Shaping a nanobody against a helix-turn-helix regulator

The target is a helix-turn-helix transcriptional regulator from Bacteroidota. The site considered here takes in a helical stretch toward the end of its chain, the neighbouring loops and the N-terminal tail.

The target sequence is: MQQENSEELSEREREVLQKIALGKTNKEVANELFISTHTVISHRKNITRKLGIKTVSGLTVYAILNQIISMEDIS

The binder is a nanobody, which starts as: QVQLVESGGGLVQPGGSLRLSCAASRSDLSDYAVGWYRQAPGKERESVASHISEDLTTYADSVKGRFTISRDNAKNTVYLQMNSLKPEDTAVYYCTTANIESIRLSWGQGTQVTVSS

Predicted starting complex, target first:
């Protein structure tokens, strides 16, 4: 069986990605997940590295195409 | 706005193969992320495959190793090669594209794939 990415997103990273794709700021993400903004920034760096996507718009597209969020969620 | 037309569906026996095509018009797909979704009767639509960049392709676990997404930018076309087909792959398959800059999605009308003896 072929693995997905060479480094899969962790469950926490998927939660961070979901909120970023919905347009949340680092502070909002931190408050909602009960973590520090430093931890959010660290997760964002790991997400960017694992996916090879450096823009918020690219991350949003990834999240939509992989059903992490729906198109209705971004209106 | 991109217009998408899926084709290549049909009736096939288990273990068989099909190649779906998604032809785009009105826009050049080379700047777009692309994907395939499917919806079986009575089920929610599910993501099957996505190609976001040359270095990032994803597959649903249920199709990994059997399906391959690809694109031919010269023909402005996206493909889904489906091998080792199973009855549970029966669904309407939809092509979608997303413009990364504007986060705008486009969807086709779908093509029916039926895997049955």
């Amino acid at each position: 069986m072929q693995q997905e990415n060479s480094e899969e997103l962790s469950e926490r990273e998927r939660e961070v990605l979901q909120k970023i794709a919905l347009g949340k700021t680092n502070k909002e993400v931190a408050n909602e997940l009960f973590i520090s903004t430093h931890t959010v920034i660290s997760h964002r760096k790991n997400i960017t590295r694992k996916l090879g996507i450096k823009t918020v718009s690219g991350l949003t597209v990834y999240a939509i195409l992989n059903q992490i969020i729906s198109m209705e969620d971004i209106s | 706005q991109v217009q998408l037309v899926e084709s290549g569906g049909g009736l096939v026996q288990p273990g068989g193969s099909l190649r779906l095509s998604c032809a785009a018009s009105r826009s050049d797909l080379s700047d777009y992320a692309v994907g395939w979704y499917r919806q079986a009767p009575g089920k929610e639509r599910e993501s099957v495959a996505s190609h976001i960049s040359e270095d990032l392709t994803t597959y649903a676990d249920s199709v990994k190793g059997r399906f391959t997404i690809s694109r031919d930018n010269a023909k402005n076309t996206v493909y889904l090669q489906m091998n080792s087909l199973k009855p549970e792959d029966t669904a309407v398959y939809y092509c979608t594209t997303a413009n990364i800059e504007s986060i705008r999605l486009s969807w086709g009308q779908g093509t029916q794939v039926t895997v049955s003896s």

Residues are numbered sequentially along each chain rather than by an antibody convention, and CDR1, CDR2 and CDR3 are the nanobody's variable loops. All structures and binding outcomes here are computed predictions, not laboratory observations. Each step is compared with the baseline, the best design up to that point. The first baseline is the starting design, which the model cannot place reliably on the target.

Step 1 changes asparagine 99 to glycine in CDR3, and the variant is less likely to bind, by the model. Neither version has a dependable position on the target, so contacts cannot explain the difference. Asn99 stays.

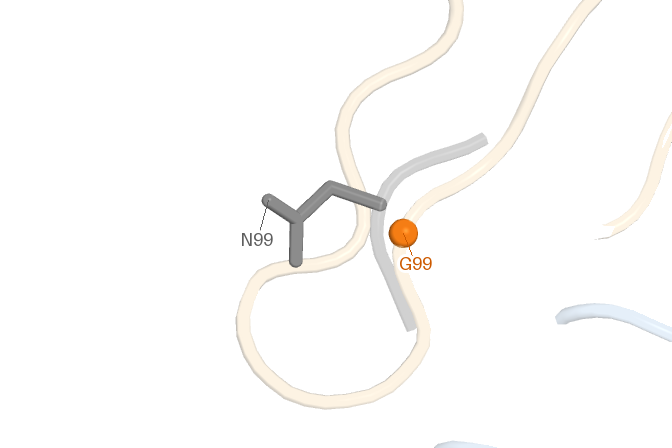
Asparagine 99 to glycine, with the old side chain in gray and the new residue in orange; target residues, blue in the close-ups, are too distant to appear here. Only one of the repeated predictions is pictured each time, with dashes for its possible hydrogen bonds; a bond that most other predictions lack is treated as absent in the text.

Step 2 combines valine 34 to glycine in CDR1 with isoleucine 52 to threonine and leucine 56 to alanine in CDR2. Together they are predicted to weaken binding. Again there is no trustworthy complex to inspect. Each change removes hydrophobic bulk, which could matter to the fold or to an interface, but their effects cannot be separated. All are discarded.

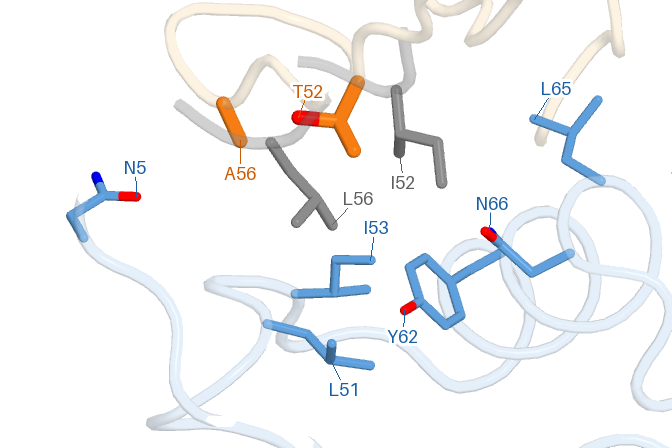
Leucine 56 to alanine and isoleucine 52 to threonine, near the target's Leu51, Ile53, Tyr62 and Leu65.

Step 3, isoleucine 100 to methionine in CDR3, is predicted to strengthen binding. The nanobody now takes up a well-defined position. Its Met100 lies against the target's Gly58 and Val61, and its backbone there forms a hydrogen bond to the target's Ser57. A glycine leaves a hollow on a helix surface, and flexible, unbranched methionine may settle into it more easily than isoleucine, which branches next to the backbone. Met100 enters the baseline.

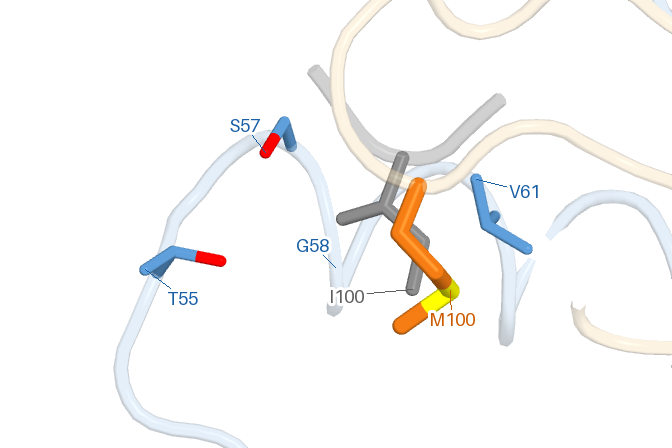
Isoleucine 100 to methionine, beside the target's Thr55, Ser57, Gly58 and Val61.

Step 4 changes valine 34 to methionine in CDR1, leaving predicted binding about the same. Either side chain only grazes the target's Leu65, so the added length finds nothing new to hold. A close approach of two negative charges, binder Asp61 and target Glu8, disappears without evident benefit. The baseline keeps Val34.

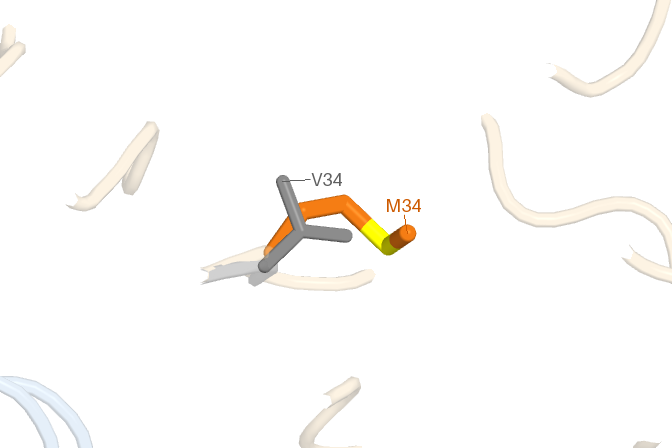
Valine 34 to methionine, with no target residue near enough to be drawn.

In step 5, tyrosine 59 to asparagine in CDR2 gives a design about as likely to bind as the baseline, by the model. The tyrosine rests against Glu4 in the target's tail, whereas the asparagine just brushes Gln2. Binder Leu56 also loses contact with target Ile53, while binder Asp61 parts from target Glu8. Lost packing and eased repulsion may cancel, or both may be minor. Tyr59 is retained.

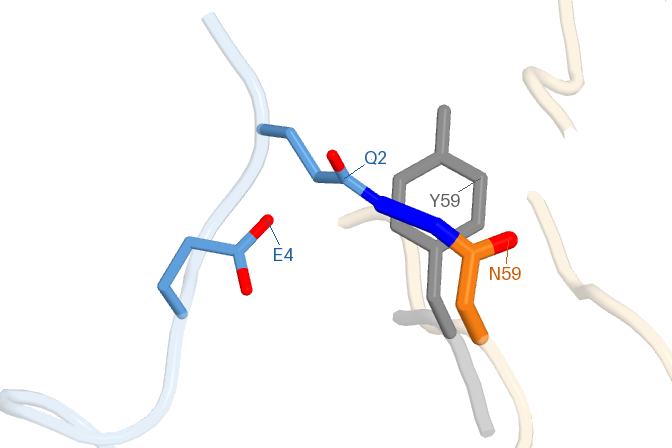
Tyrosine 59 to asparagine, with the target's Gln2 and Glu4.

Step 6 changes threonine 58 to alanine in CDR2 and is predicted to boost binding. The threonine touches the target's Tyr62 and Asn66 and hydrogen-bonds to the latter; the alanine sits against Met1 and Gln3 of the tail instead. Around it, binder Ser50 takes over the bond to Asn66, binder Ser47 meets Met1, and binder Thr57 pairs backbone to backbone with target Glu4. The like charges of binder Asp61 and target Glu8 separate too. A smaller side chain seems to let the tail lie along the nanobody, so giving up a hydrogen bond can pay when the neighbours gain. Ala58 is carried forward.

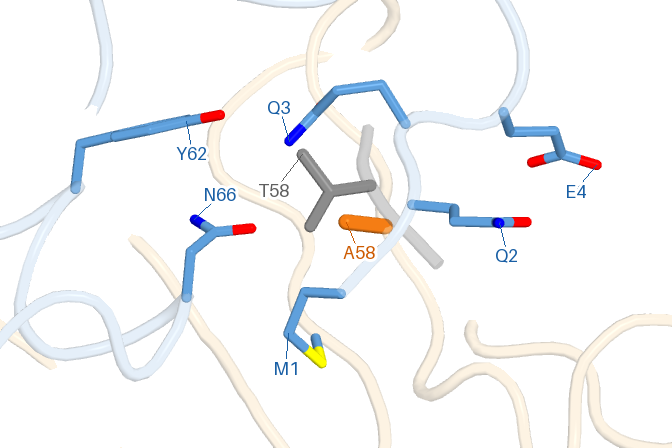
Threonine 58 to alanine, among the target's Met1, Gln3, Glu4, Tyr62 and Asn66.

With step 7, leucine 56 to glutamine in CDR2, the design becomes far less likely to bind, by the model. The leucine nestles among the target's Leu51, Ile53 and Tyr62, and without it the nanobody has no reliable placement. Glutamine is similar in size but ends in a polar amide, which probably gains too little in this hydrophobic patch to repay the loss of its water. Leu56 remains.

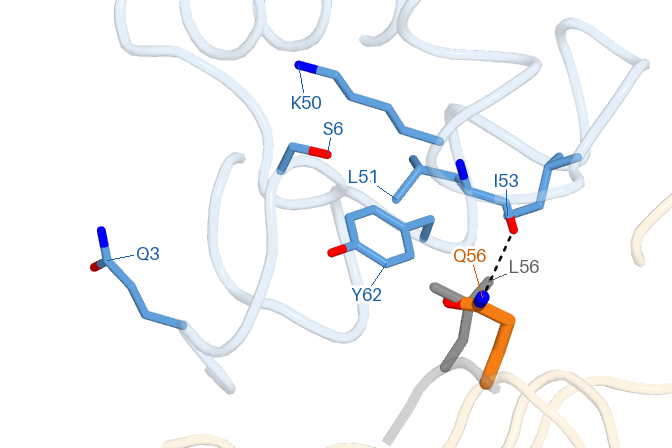
Leucine 56 to glutamine, with target residues including Leu51, Ile53 and Tyr62.

Step 8 joins threonine 57 to alanine in CDR2 with alanine 98 to isoleucine and isoleucine 103 to lysine in CDR3. The set is predicted to diminish binding sharply. In the baseline, Thr57 bonds through its backbone to target Glu4, Ala98 touches target Val61, and Ile103 covers target Ser57, Thr60 and Val61. The variant no longer docks convincingly. Crowding at 98 and a charge beside Val61 are both plausible causes, though neither is tested alone. The baseline is unchanged.

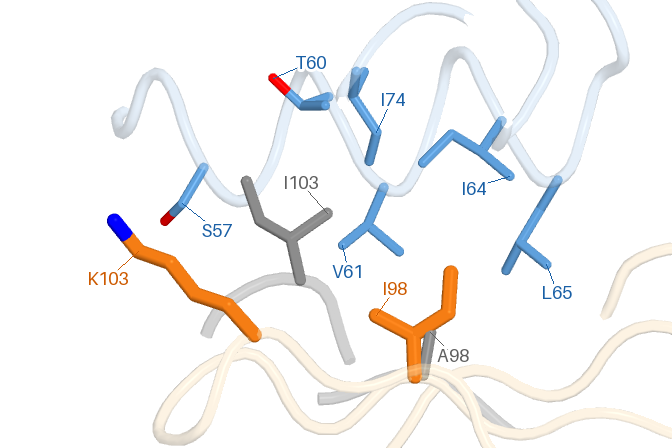
Isoleucine 103 to lysine and alanine 98 to isoleucine, overlaid on the earlier design's pose near the target's Ser57, Thr60, Val61 and Leu65.

Step 9 changes threonine 96 to isoleucine at the base of CDR3, making the nanobody more likely to bind, by the model. Threonine hardly reaches the target's Leu65, while isoleucine presses against both Leu65 and Met71. Binder Tyr37 also gains contact with Met71, and the backbone of binder Glu101 bonds to target Ser57. Isoleucine keeps threonine's branched shape but replaces the hydroxyl with a longer, nonpolar arm, which likely suits these oily neighbours. Ile96 is adopted.

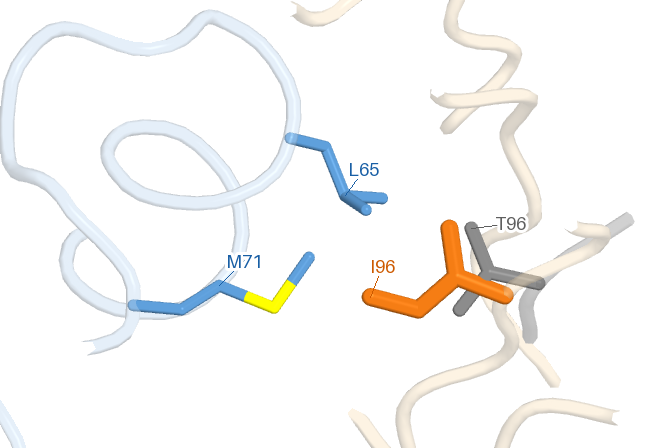
Threonine 96 to isoleucine, next to the target's Leu65 and Met71.

Step 10 brings glutamate 54 to asparagine in CDR2, with isoleucine 103 to glycine and leucine 105 to aspartate in CDR3. The combination is predicted to strengthen binding. Glu54 only skims the target's Asn5, whereas Asn54 makes a backbone hydrogen bond to it. Otherwise packing is lost: Ile103 lay against target Ser57, Thr60 and Val61, and Leu105 against target Ile64, but their replacements make only glancing contact. Binder Ile96 also leaves target Met71. The contacts do not readily explain the gain, and no single change can claim it, but the two large CDR3 side chains appear dispensable. All three changes join the baseline.

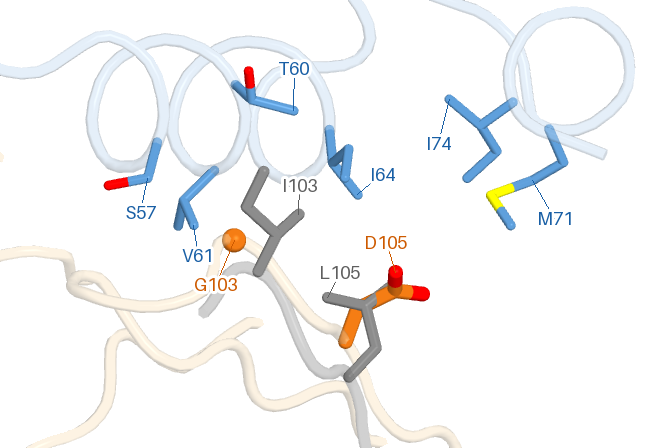
Isoleucine 103 to glycine and leucine 105 to aspartate, near the target's Ser57, Thr60, Val61 and Ile64.

Step 11 changes alanine 33 to glycine in CDR1, and serine 102 to threonine and arginine 104 to glutamate in CDR3. These are predicted to boost binding. Before and after, position 33 lightly touches target Val61 and Leu65, position 102 lightly touches target Ser57, and position 104 has no lasting partner. The new contact lies elsewhere, between binder Ile52 and target Leu65. That suggests an indirect effect on how the loops settle, which cannot be traced to any one change. The three are kept together.

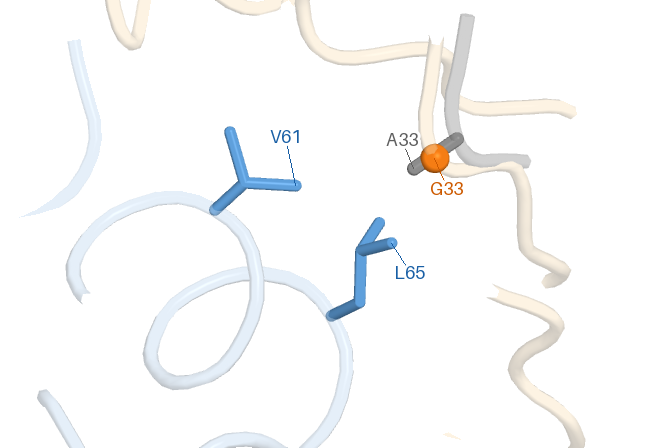
Alanine 33 to glycine, with the target's Val61 and Leu65.

Step 12, threonine 57 to isoleucine in CDR2, makes no appreciable difference to predicted binding. Both residues form the same backbone-to-backbone hydrogen bond with the target's Glu4. That bond uses no side-chain atoms, which probably accounts for the tolerance. Thr57 stays in place.

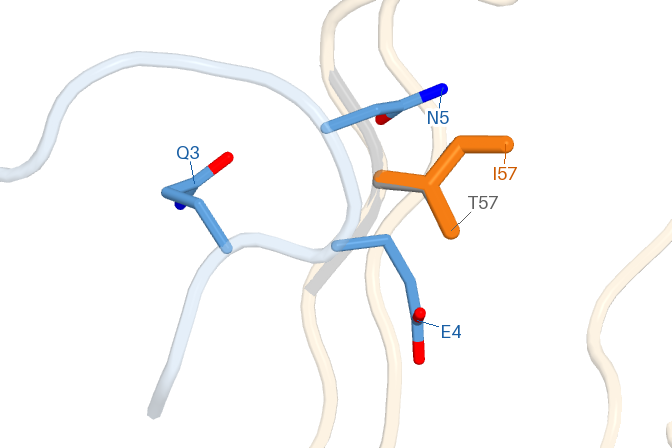
Threonine 57 to isoleucine, alongside the target's Gln3, Glu4 and Asn5.

Step 13 changes glycine 103 to aspartate in CDR3 and is predicted to weaken binding greatly. The glycine sits just within reach of the target's Ser57, Val61 and Ile64; with aspartate, the model finds no convincing complex. Size alone is an unlikely cause, since isoleucine fitted here earlier. A charge may be costly against this largely nonpolar surface, which would also agree with the lysine in step 8, or the altered loop may now need glycine's flexibility. Gly103 is retained.

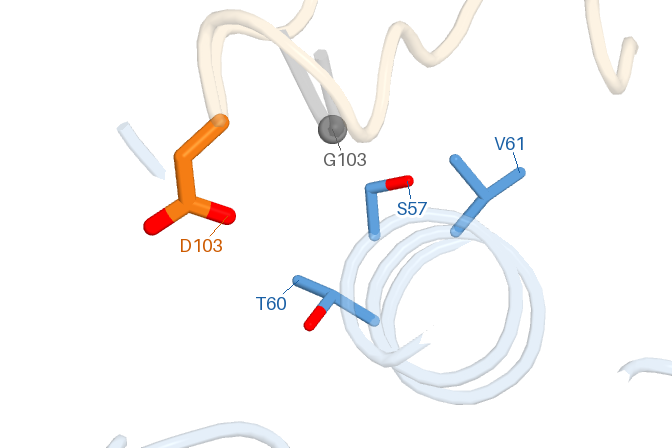
Glycine 103 to aspartate, overlaid on the earlier design's pose beside the target's Ser57, Thr60 and Val61.

After step 14, serine 50 to tyrosine in CDR2, the nanobody is much less likely to bind, by the model. The serine fits against the target's Leu65 and hydrogen-bonds to its Asn66, while the tyrosine variant cannot be placed with any certainty. Tyrosine also has a hydroxyl, but carries it at the far end of a large ring that probably has no room here. The baseline keeps Ser50.

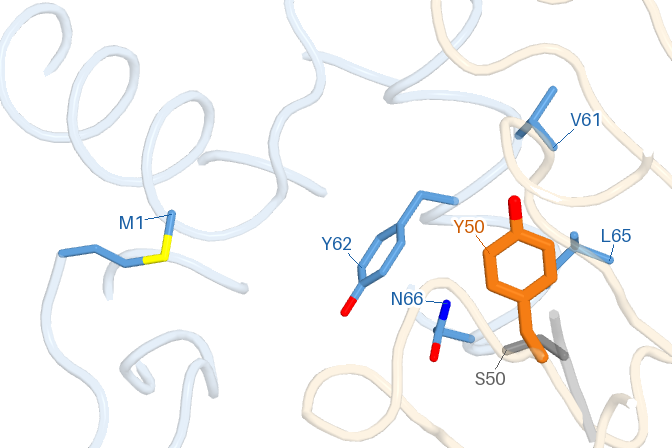
Serine 50 to tyrosine, among the target's Met1, Val61, Tyr62, Leu65 and Asn66.

Step 15 changes methionine 100 to phenylalanine in CDR3, which is predicted to diminish binding. In this baseline the methionine spans the target's Ile53, Gly58 and Val61, and its backbone bonds to Ser57 and Gly58. Phenylalanine keeps only the Val61 contact and the Ser57 bond, and binder Ile52 slips off target Leu65. Taken with step 3, this suggests that shape matters as well as hydrophobicity: a pliable chain follows this surface better than a branched one or a rigid ring. Met100 remains.

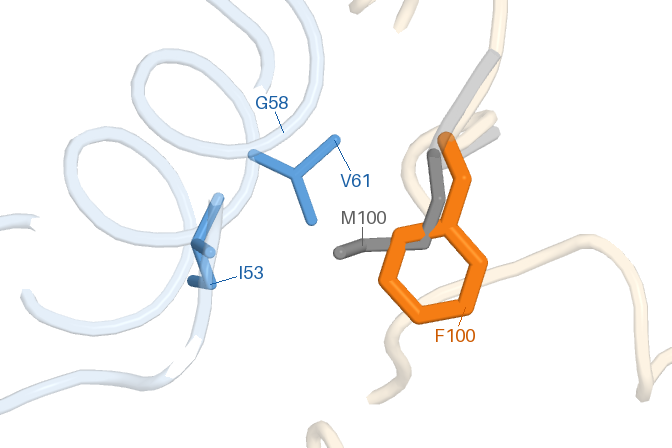
Methionine 100 to phenylalanine, with the target's Ile53, Gly58 and Val61.

In step 16, asparagine 54 to serine in CDR2 leaves predicted binding essentially level. By now Asn54 has no consistent contact with the target, and serine restores the backbone hydrogen bond to target Asn5. A bond that comes and goes with so little effect is probably peripheral. Asn54 is kept.

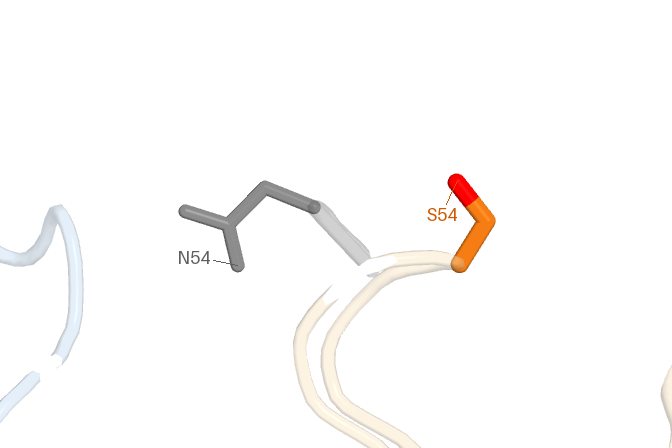
Asparagine 54 to serine, with the old binder overlaid on the new pose and no target residue close enough to show.

Step 17 changes valine 34 to glutamate in CDR1 and is predicted to weaken binding severely. Both residues scarcely touch the target's Leu65, yet the whole nanobody shifts. Its Ser47 loses target Met1, its Leu56 loses target Tyr62, and its Thr57 loses the backbone bond to target Glu4. This position usually points into a nanobody's core. Since methionine is tolerated in step 4, the likely trouble is a buried charge disturbing the structure that supports the binding surface. Val34 stays.

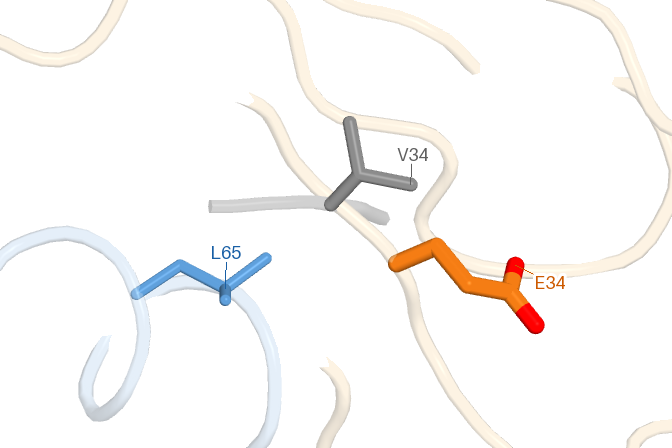
Valine 34 to glutamate, with the target's Leu65.

The best design overall is the baseline reached in step 11, which is far more likely to bind than the starting design, by the model, and has a confidently predicted interface. It differs from the start by Gly33, Asn54, Ala58, Ile96, Met100, Thr102, Gly103, Glu104 and Asp105.

Its sequence is: QVQLVESGGGLVQPGGSLRLSCAASRSDLSDYGVGWYRQAPGKERESVASHISNDLTAYADSVKGRFTISRDNAKNTVYLQMNSLKPEDTAVYYCITANMETGEDSWGQGTQVTVSS

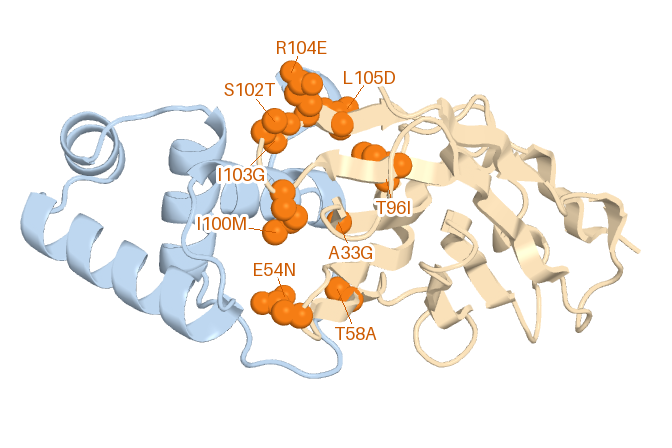
The whole final complex, with the target in pale blue, the binder in pale orange and the side chains that differ from the start as orange spheres.

Against this target, the predictions favor well-fitted nonpolar side chains over the helical surface. A flexible methionine at binder position 100 covers target Ile53, Gly58 and Val61, and a leucine at 56 meets target Leu51, Ile53 and Tyr62. Isoleucines at 52 and 96 lie against target Leu65, and alanine at 98 against Val61. The framework extends this patch, with the binder's Tyr37, Arg45 and Trp107 gathered on target Met71.

They also favor small residues where the partners come close: serine at 50 to bond with target Asn66, and alanine at 58 beside the tail. Many of the hydrogen bonds come from the binder's backbone, at 57 and 59 to target Glu4 and Gln2, and at 100 and 101 to target Ser57. The predictions argue against a polar residue at 56, a bulky ring at 50 or 100, and a charge, particularly a negative one, at 34 or 103, even though those last two positions make little direct contact with the target.